The surface this binder covers on the sigma subunit of an AP complex combines strands and loops near the start of the chain with neighbouring helices, and it mixes charged side chains with exposed nonpolar ones.

The target sequence is: MQFMLLFSRQGKLRLQKWYVPLSDKEKKKITRELVQTVLARKPKMCSFLEWRDLKIVYKRYASLYFCCAIEDQDNELITLEIIHRYVELLDKYFGSVCELDIIFNFEKAYFILDEFLLGGEVQETSKKNVLKAIEQADLLQEVS

The starting binder, a 75-residue helical miniprotein, is: GPRREFSEEEVELFADSLLPALRNEEELREYPDEYEAALDKLLDLLRRRPSPANERRAREAREQRARVRRIKREQ

Folding the sequences together gives this model.
């Protein structure tokens, strides 16, 4: 995974995580182009698209879009599962995640993502992050 | 307190998310305590990273926090 973006239906960036070294100018250009491209797609269109030399995987949950960029060798279905798992963790922590929860709980949203995803090494790191996220979610919610 | 050190980029994004959101007066009047708490967090993060841009953000954040406090007193 090269990066993850969270943005509103109005195209306002709410969270960004970059696992590749890029300048601020390039990050802003990429963000503007991808947000515009994703928001222009019809609701029934596929959650996958090709952009430059990357595969883009995105999904909308309520008022938020979750958008990930992966390389050709990375698996789109695993990337959708990563998005789904992150949404489940946010829902467990906030009860029902919405755009305002991300704004009001900026620190917690990044904390959950950092515990879930480490360093952009998706395969081995994602496995560890999934196990840590499950343990942390169990501790936070006192599994019944 | 923060559980990890936030980068300048992350602080910038938080400011750029929060400060424009305060322009929605209906939403502000619905969640004034939450907006005030978020502004306190932003001001704490901006103090840790002084720069000309962050001084402007801190000035705006303090002005908005005073505005939120006035709205709370009037409600």
């Amino acid at each position: 995974m090269q990066f993850m973006l969270l943005f509103s239906r109005q195209g306002k960036l709410r969270l960004q995580k970059w696992y590749v070294p890029l300048s601020d100018k390039e990050k802003k250009k990429i963000t503007r182009e991808l947000v515009q491209t994703v928001l222009a797609r019809k609701p029934k269109m596929c959650s996958f698209l090709e952009w430059r030399d990357l595969k883009i995987v995105y999904k909308r949950y309520a008022s938020l879009y979750f958008c990930c960029a992966i390389e050709d060798q990375d698996n789109e279905l695993i990337t959708l599962e990563i998005i789904h798992r992150y949404v489940e963790l946010l829902d467990k922590y906030f009860g029902s995640v919405c755009e305002l929860d991300i704004i009001f709980n900026f620190e917690k949203a990044y904390f959950i993502l950092d515990e879930f995803l480490l360093g952009g090494e998706v395969q081995e790191t994602s496995k560890k992050n999934v196990l840590k996220a499950i343990e942390q979610a169990d501790l936070l919610q006192e599994v019944s | 307190g923060p559980r990890r050190e936030f980068s300048e980029e992350e602080v910038e994004l938080f400011a750029d998310s929060l400060l424009p959101a305060l322009r929605n007066e209906e939403e502000l009047r619905e969640y004034p305590d939450e907006y005030e708490a978020a502004l306190d967090k932003l001001l704490d993060l901006l103090r840790r990273r002084p720069s000309p841009a962050n001084e402007r953000r801190a000035r705006e954040a303090r002005e908005q926090r005073a505005r939120v406090r006035r709205i709370k007193r009037e409600q």

All structures and outcomes here are computed, with each design judged at its modelled interface, and none is measured. Each set of replacements is made on the working design, the best so far, and compared with it.

We begin with Ser17Thr/Glu27Arg, which is expected to reduce binding sharply. In the starting binder, Ser17 hydrogen bonds to the target's Arg14 and the backbone of its Leu13, while Glu27 rests against target Leu100. The variant has no reliable modelled pose, so we cannot trace the loss to either replacement.

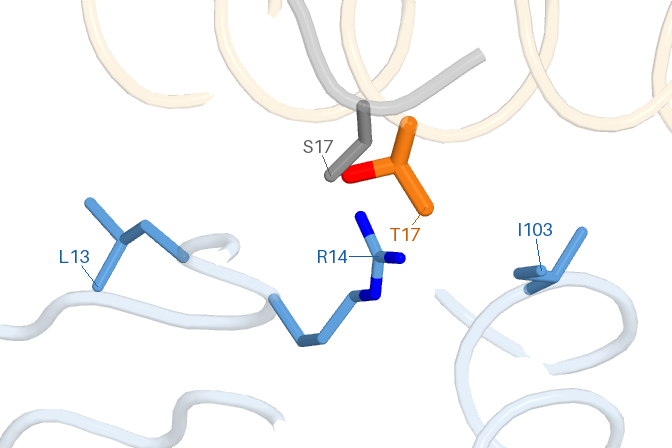
Ser17Thr beside target Leu13, Arg14 and Ile103, with the old side chain gray, the new one orange and target residues blue. Only one of the repeated predictions is pictured each time, with dashes for its possible hydrogen bonds; the text counts only contacts that most of the models share.

For Tyr35Phe, the predicted verdict is a greatly improved binder. Either ring, in the binder's third helix, lies against target Phe104, and binder Ser17 now also meets target Ile103. Only a hydroxyl has gone, which suggests that this nonpolar patch prefers a ring with no polar group to bury. This becomes the working design.

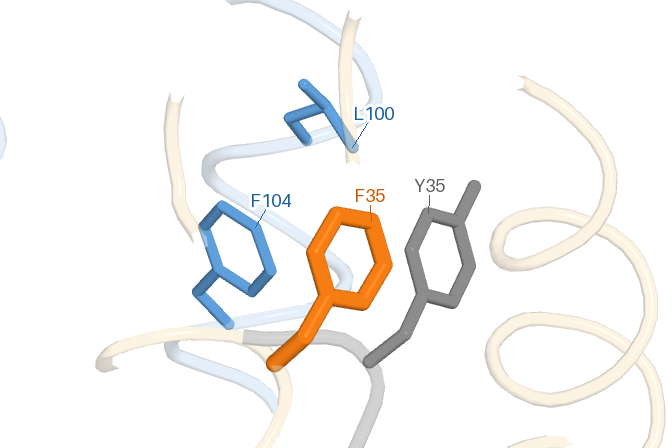
Tyr35Phe with target Leu100 and Phe104.

Glu27Asp/Tyr31His is modelled to bind more strongly. Binder Asp27, in the second helix, stays against target Leu100. In the following loop, His31 keeps the tyrosine's contact with target Phe104 but no longer reaches Leu100. These contacts do not explain the gain, and neither replacement is isolated. Both are carried forward.

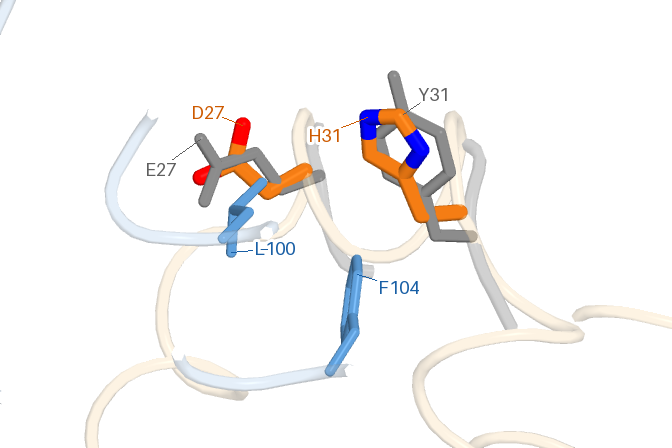
Tyr31His and Glu27Asp with target Leu100 and Phe104.

With Glu9Ser/Glu12Arg/Leu18Val, all in the binder's first helix, binding is expected to decrease. Glu9 and Glu12 lose their salt bridges to target Lys27 and Lys28, and their successors only graze the surface. Val18 still meets target Ile103. The lost charge pairing is a plausible cost, although the smaller side chain at 18 may contribute.

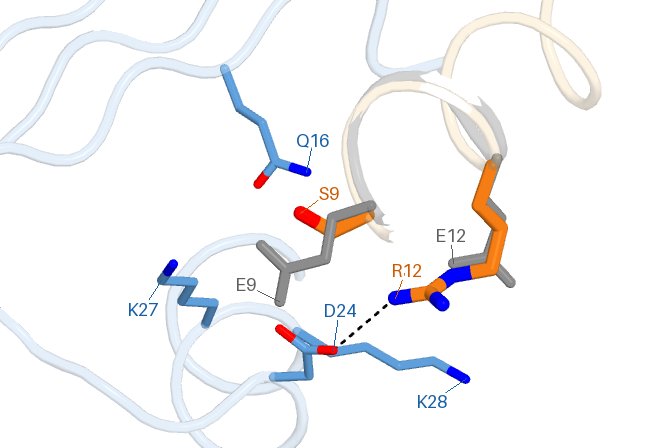
Glu9Ser and Glu12Arg with target Gln16, Asp24, Lys27 and Lys28.

The prediction for Glu10Val/Leu13Lys is a badly impaired binder. Val10 keeps the contact with target Tyr110 and adds Phe106. The binder's Leu13 lies along the target's Leu13, Arg14 and Leu15, whereas lysine touches only Leu13 and Gln16. Binder Arg4 also loses its salt bridge to target Asp114. A positive charge may be unwelcome beside these leucines and an arginine.

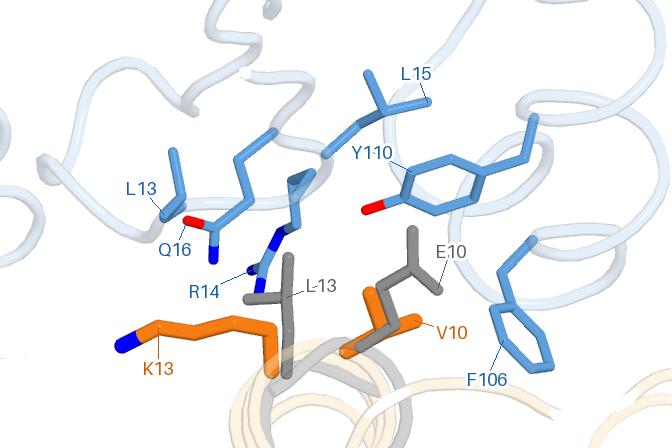
Leu13Lys and Glu10Val with target Leu13 to Gln16, Phe106 and Tyr110.

Arg4Gln/Glu12Phe binds about as strongly as the working design in the prediction. Neither new side chain holds on to the target, so the salt bridges from these positions to target Asp114 and Lys28 disappear. However, binder Arg3 takes over the pairing with Asp114 and leans on target Tyr110, which may compensate. The bridge to Lys28 appears dispensable here. We keep the working design.

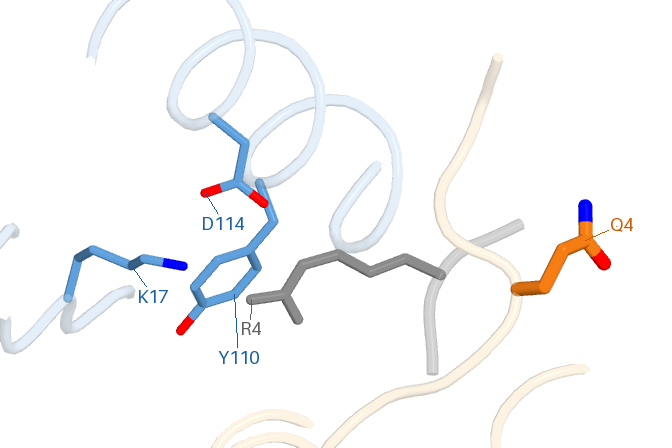
Arg4Gln with target Lys17, Tyr110 and Asp114.

Under Arg3Gln/Glu9Leu/Asp27Gln, expected binding stays level. Binder Gln3 only brushes target Gln141, which the arginine rested on, and Gln27 remains against target Leu100. Leu9 cannot form a salt bridge, but it spreads over target Gln16, Asp24, Lys27 and Lys28. Packing, together with relief from the like charge of Asp24, may make up for the lost bridge. These replacements are not retained.

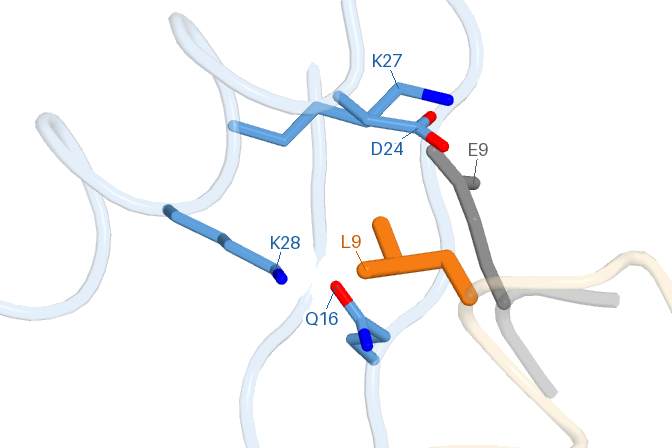
Glu9Leu with target Gln16, Asp24, Lys27 and Lys28.

Glu9Asp/Glu12Asp/Leu18Phe gives a severely impaired binder by prediction. No dependable pose emerges, so the reasons are conjecture. The shorter acids may fall short of target Lys27 and Lys28, aspartate favors helices less than glutamate does, and a ring may not fit where binder Leu18 meets target Ile103.

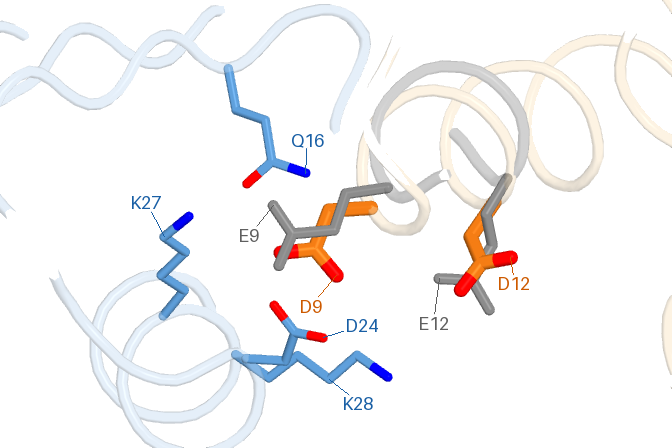
Glu9Asp and Glu12Asp with target Gln16, Asp24, Lys27 and Lys28.

Pro2Leu is modelled to bind much as the working design does. In the binder's opening loop, proline sits against target Lys108 and Phe111, while leucine only skims Phe111, Ala137 and Gln141. This peripheral packing seems to matter little, and proline stays.

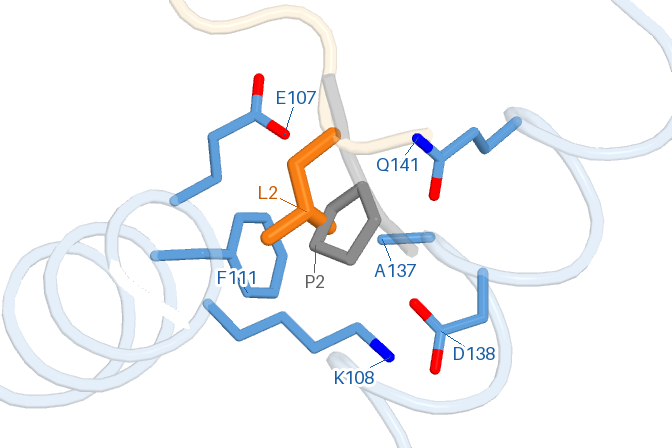
Pro2Leu with nearby target residues, including Lys108, Phe111, Ala137 and Gln141.

With Arg4Glu/Leu18Trp, a steep fall in binding is expected. The binder cannot be placed with confidence. Glu4 would bring an acid to the position that paired with target Asp114, and Trp18 would need much more room beside target Ile103. Either could be responsible.

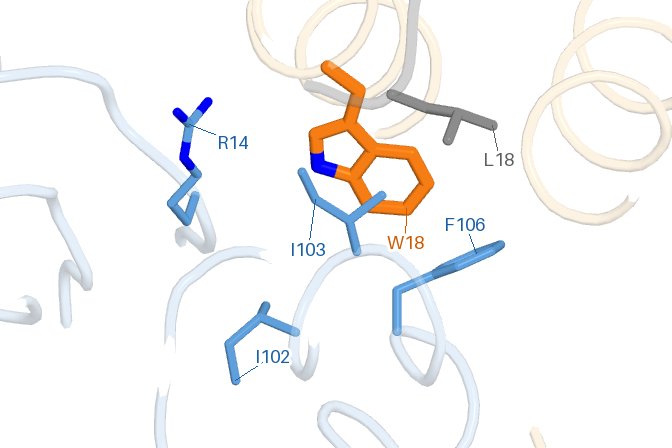
Leu18Trp with target Arg14, Ile102, Ile103 and Phe106.

For Phe6Tyr/Ser17Asn/Glu55Ala, the computed verdict is an improved binder. Binder Tyr6 keeps target Phe106 and Glu107 but leaves Tyr110, and position 55, in the fourth helix, stays clear of the target. Where Ser17 simply rested on target Ile103, Asn17 also hydrogen bonds to target Arg14 and to the backbone of Leu13 and Arg14. Elsewhere, binder Asp16 gains a backbone hydrogen bond with target Lys12, and binder Leu45 reaches target Phe106. An amide can both donate and accept hydrogen bonds, making Asn17 a plausible contributor, though it is not tested alone. All three replacements enter the working design.

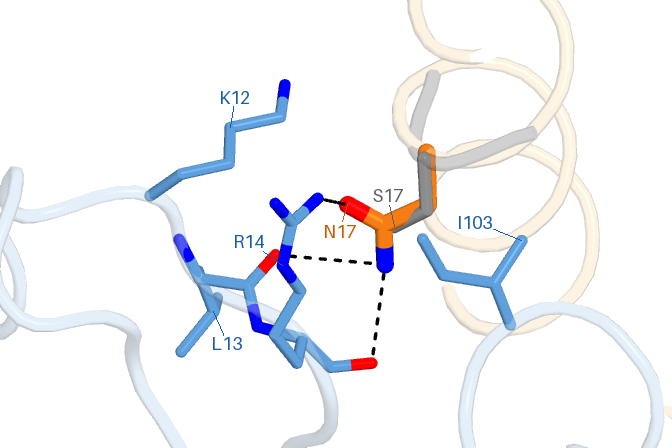
Ser17Asn with target Lys12, Leu13, Arg14 and Ile103.

Phe14Ser is predicted to bind less strongly. Serine, in the binder's first helix, still touches target Phe106 but offers far less nonpolar surface than a ring. Binder Tyr6 shifts from Phe106 to Tyr110, and the links from binder Asp16 to target Lys12 and binder Lys41 to target Glu107 are lost. The ring probably helps seat the surrounding interface.

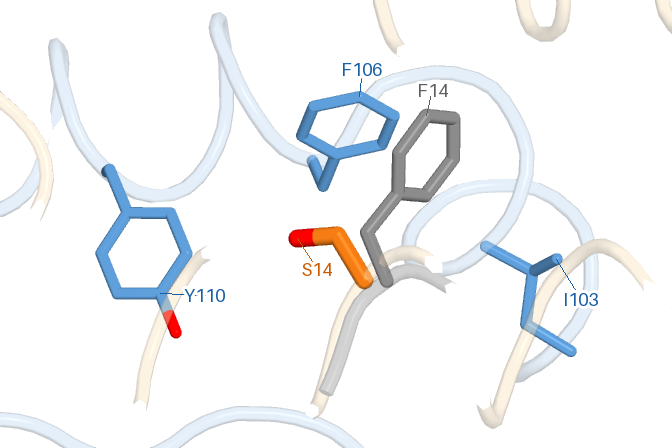
Phe14Ser with target Ile103, Phe106 and Tyr110.

With Phe14Tyr, binding is expected to decrease. The ring still meets target Phe106, but binder Glu10 leaves target Tyr110, and binder Gly1 loses its backbone hydrogen bond with target Ser144. Since a ring is retained, the added hydroxyl is the likely burden. Together with the serine result, this suggests that position 14 needs both bulk and nonpolar character.

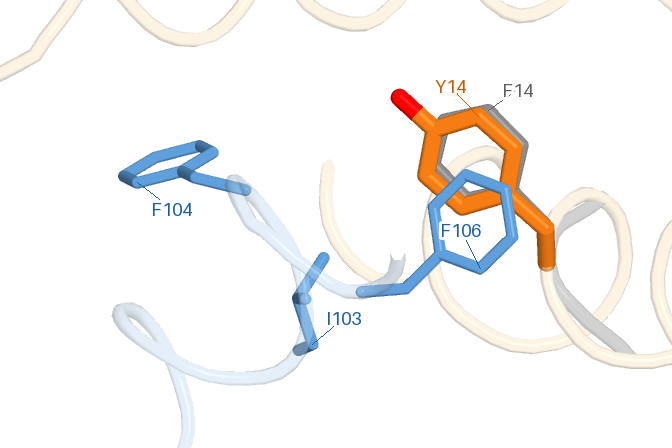
Phe14Tyr with target Ile103, Phe104 and Phe106.

Gly1Ser yields an equivalent binder in the prediction. The binder's first residue exchanges its backbone hydrogen bond with target Ser144 for contact with target Phe111. The chain end seems able to settle in either place, and glycine is kept.

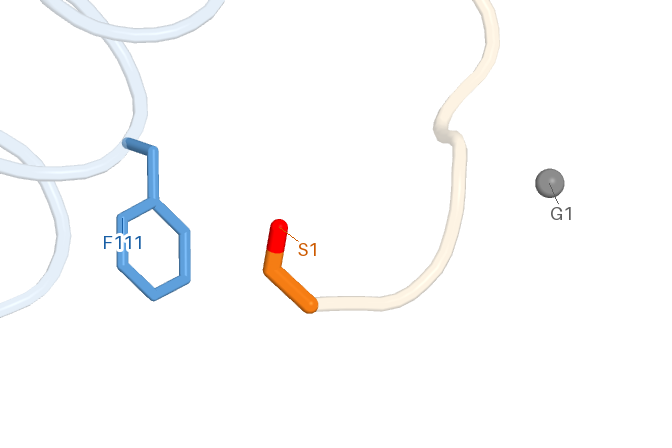
Gly1Ser near target Phe111, with the old binder laid onto the new pose.

Glu9Ala/Ala37Gly/Lys41Val is modelled to bind more weakly. Binder Ala9 loses the salt bridge to target Lys27 and hardly reaches Gln16 or Asp24. In the third helix, Val41 touches target Glu107 but cannot pair with its charge as lysine does. Position 37 makes no lasting target contact, although glycine may loosen the helix. Any of these changes could contribute.

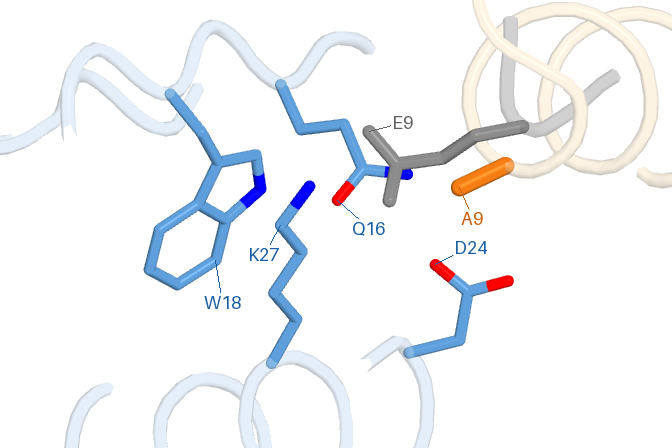
Glu9Ala with target Gln16, Trp18, Asp24 and Lys27.

For Glu9Ala/Leu45Ala, expected binding declines. Binder Ala9 again falls short of target Lys27, and Ala45, in the third helix, gives up the leucine's contact with target Phe106. Binder Lys41 also loses its bridge to target Glu107. New contacts, including binder Leu13 against Phe106, apparently do not repay what the shortened side chains give up.

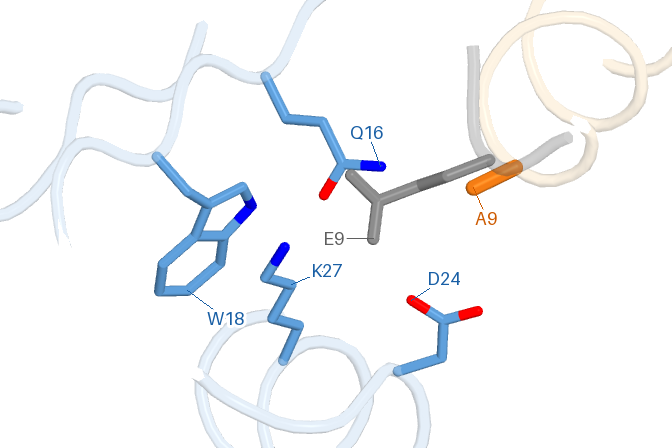
Glu9Ala with the surrounding target residues Gln16, Trp18, Asp24 and Lys27.

The predicted verdict on Arg3Met/Leu13Val is a greatly impaired binder. Binder Arg3 sits near the like charge of target Lys108, and methionine makes no stable contact. Binder Val13 keeps the target's Leu13 and Arg14 but, like lysine earlier, trades Leu15 for Gln16. That shared loss suggests that leucine's shape matters here, although neither change at 13 is made alone.

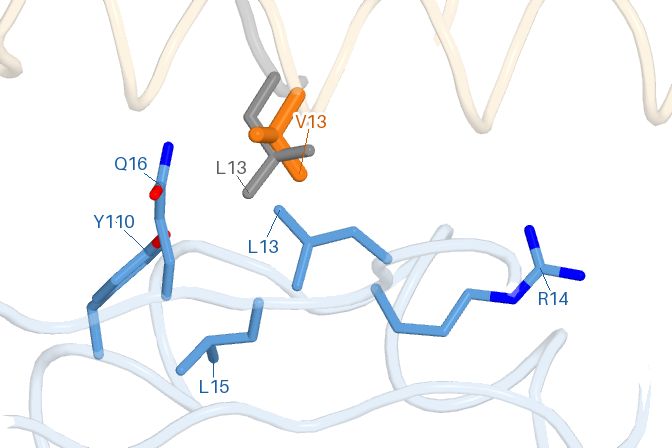
Leu13Val with target Leu13 to Gln16 and Tyr110.

Glu9Ala/Phe14Ser is predicted to bind far less strongly. Binder Ala9 makes a backbone hydrogen bond with target Gln16 but loses Lys27. Ser14 still touches target Phe106, and the links to target Lys12 and Glu107 again disappear. The loss exceeds that of Phe14Ser alone, which suggests that shortening Glu9 has a cost of its own.

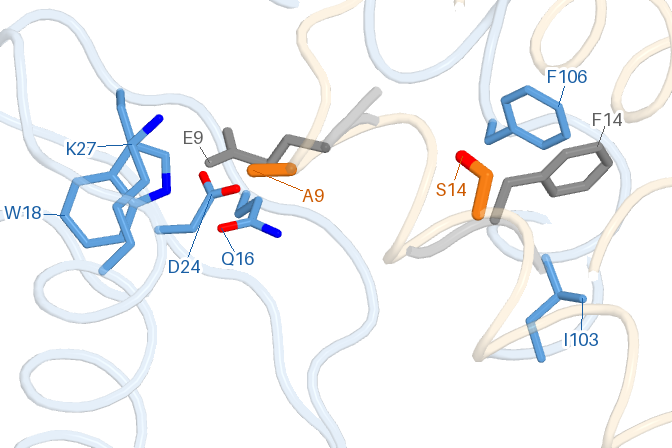
Glu9Ala and Phe14Ser with target residues including Gln16, Lys27, Ile103 and Phe106.

With Pro2Ala/Asn17Gln/Glu34Pro, binding is expected to drop heavily. Binder position 2 has no persistent target contact before or after. Gln17 still meets target Arg14 and Ile103, but of the asparagine's hydrogen bonds it keeps only that to the Arg14 backbone. Pro34 touches target Phe104 as glutamate did, yet proline may distort the third helix. Both the longer amide and the proline are plausible causes.

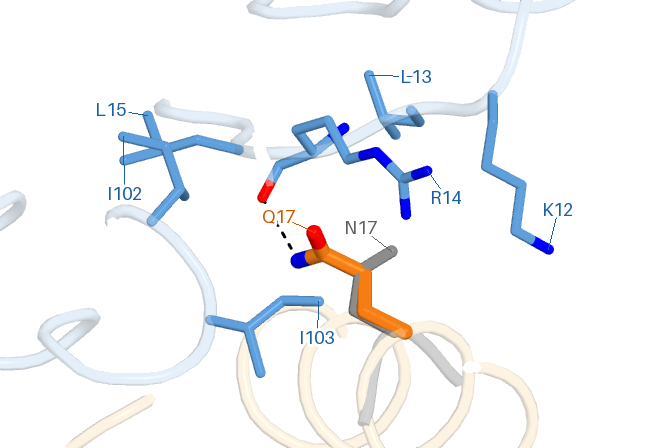
Asn17Gln with target Lys12 to Leu15, Ile102 and Ile103.

The best design overall therefore carries Phe6Tyr/Ser17Asn/Glu27Asp/Tyr31His/Tyr35Phe/Glu55Ala. It has a confidently modelled interface and is predicted to bind far better than the starting binder.

Its sequence is: GPRREYSEEEVELFADNLLPALRNEEDLREHPDEFEAALDKLLDLLRRRPSPANARRAREAREQRARVRRIKREQ

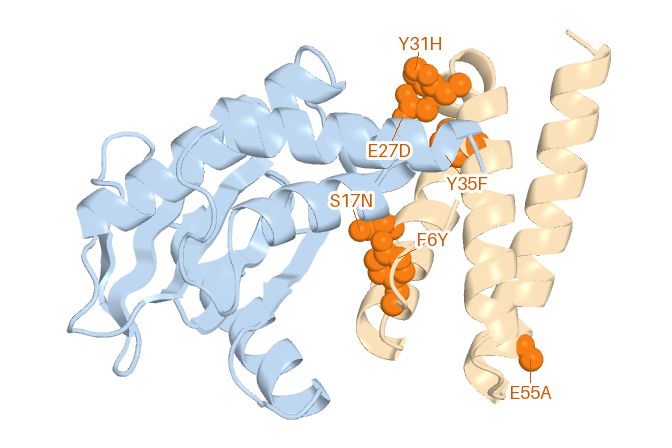
The final complex, with the target pale blue, the binder pale orange and side chains that differ from the start as orange spheres.

What does this target want from a binder? The predictions favor nonpolar cover for its Ile103, Phe104 and Phe106. The clearest evidence is at binder positions 14 and 35, where phenylalanine outperforms tyrosine. Leucines at binder positions 18 and 45 complete that cover, with Tyr6, Asp27 and His31 around it.

Along the target's stretch from Leu13 to Leu15, the predictions favor leucine at binder position 13 for packing and asparagine at 17 for hydrogen bonding, though this evidence comes from combined replacements. Binder position 9 seems to need a side chain that reaches target Lys27, whether glutamate or leucine. The best design also pairs its Lys41 with target Glu107 and its Arg4 with target Asp114, while binder positions 1, 2 and 12 appear more tolerant.

The predictions argue against a hydroxyl at binder position 14 or 35 and a short side chain at 9. With less certainty, they also discourage replacing binder Leu13 or placing a large ring at 18, an acid at 4 or a proline at 34.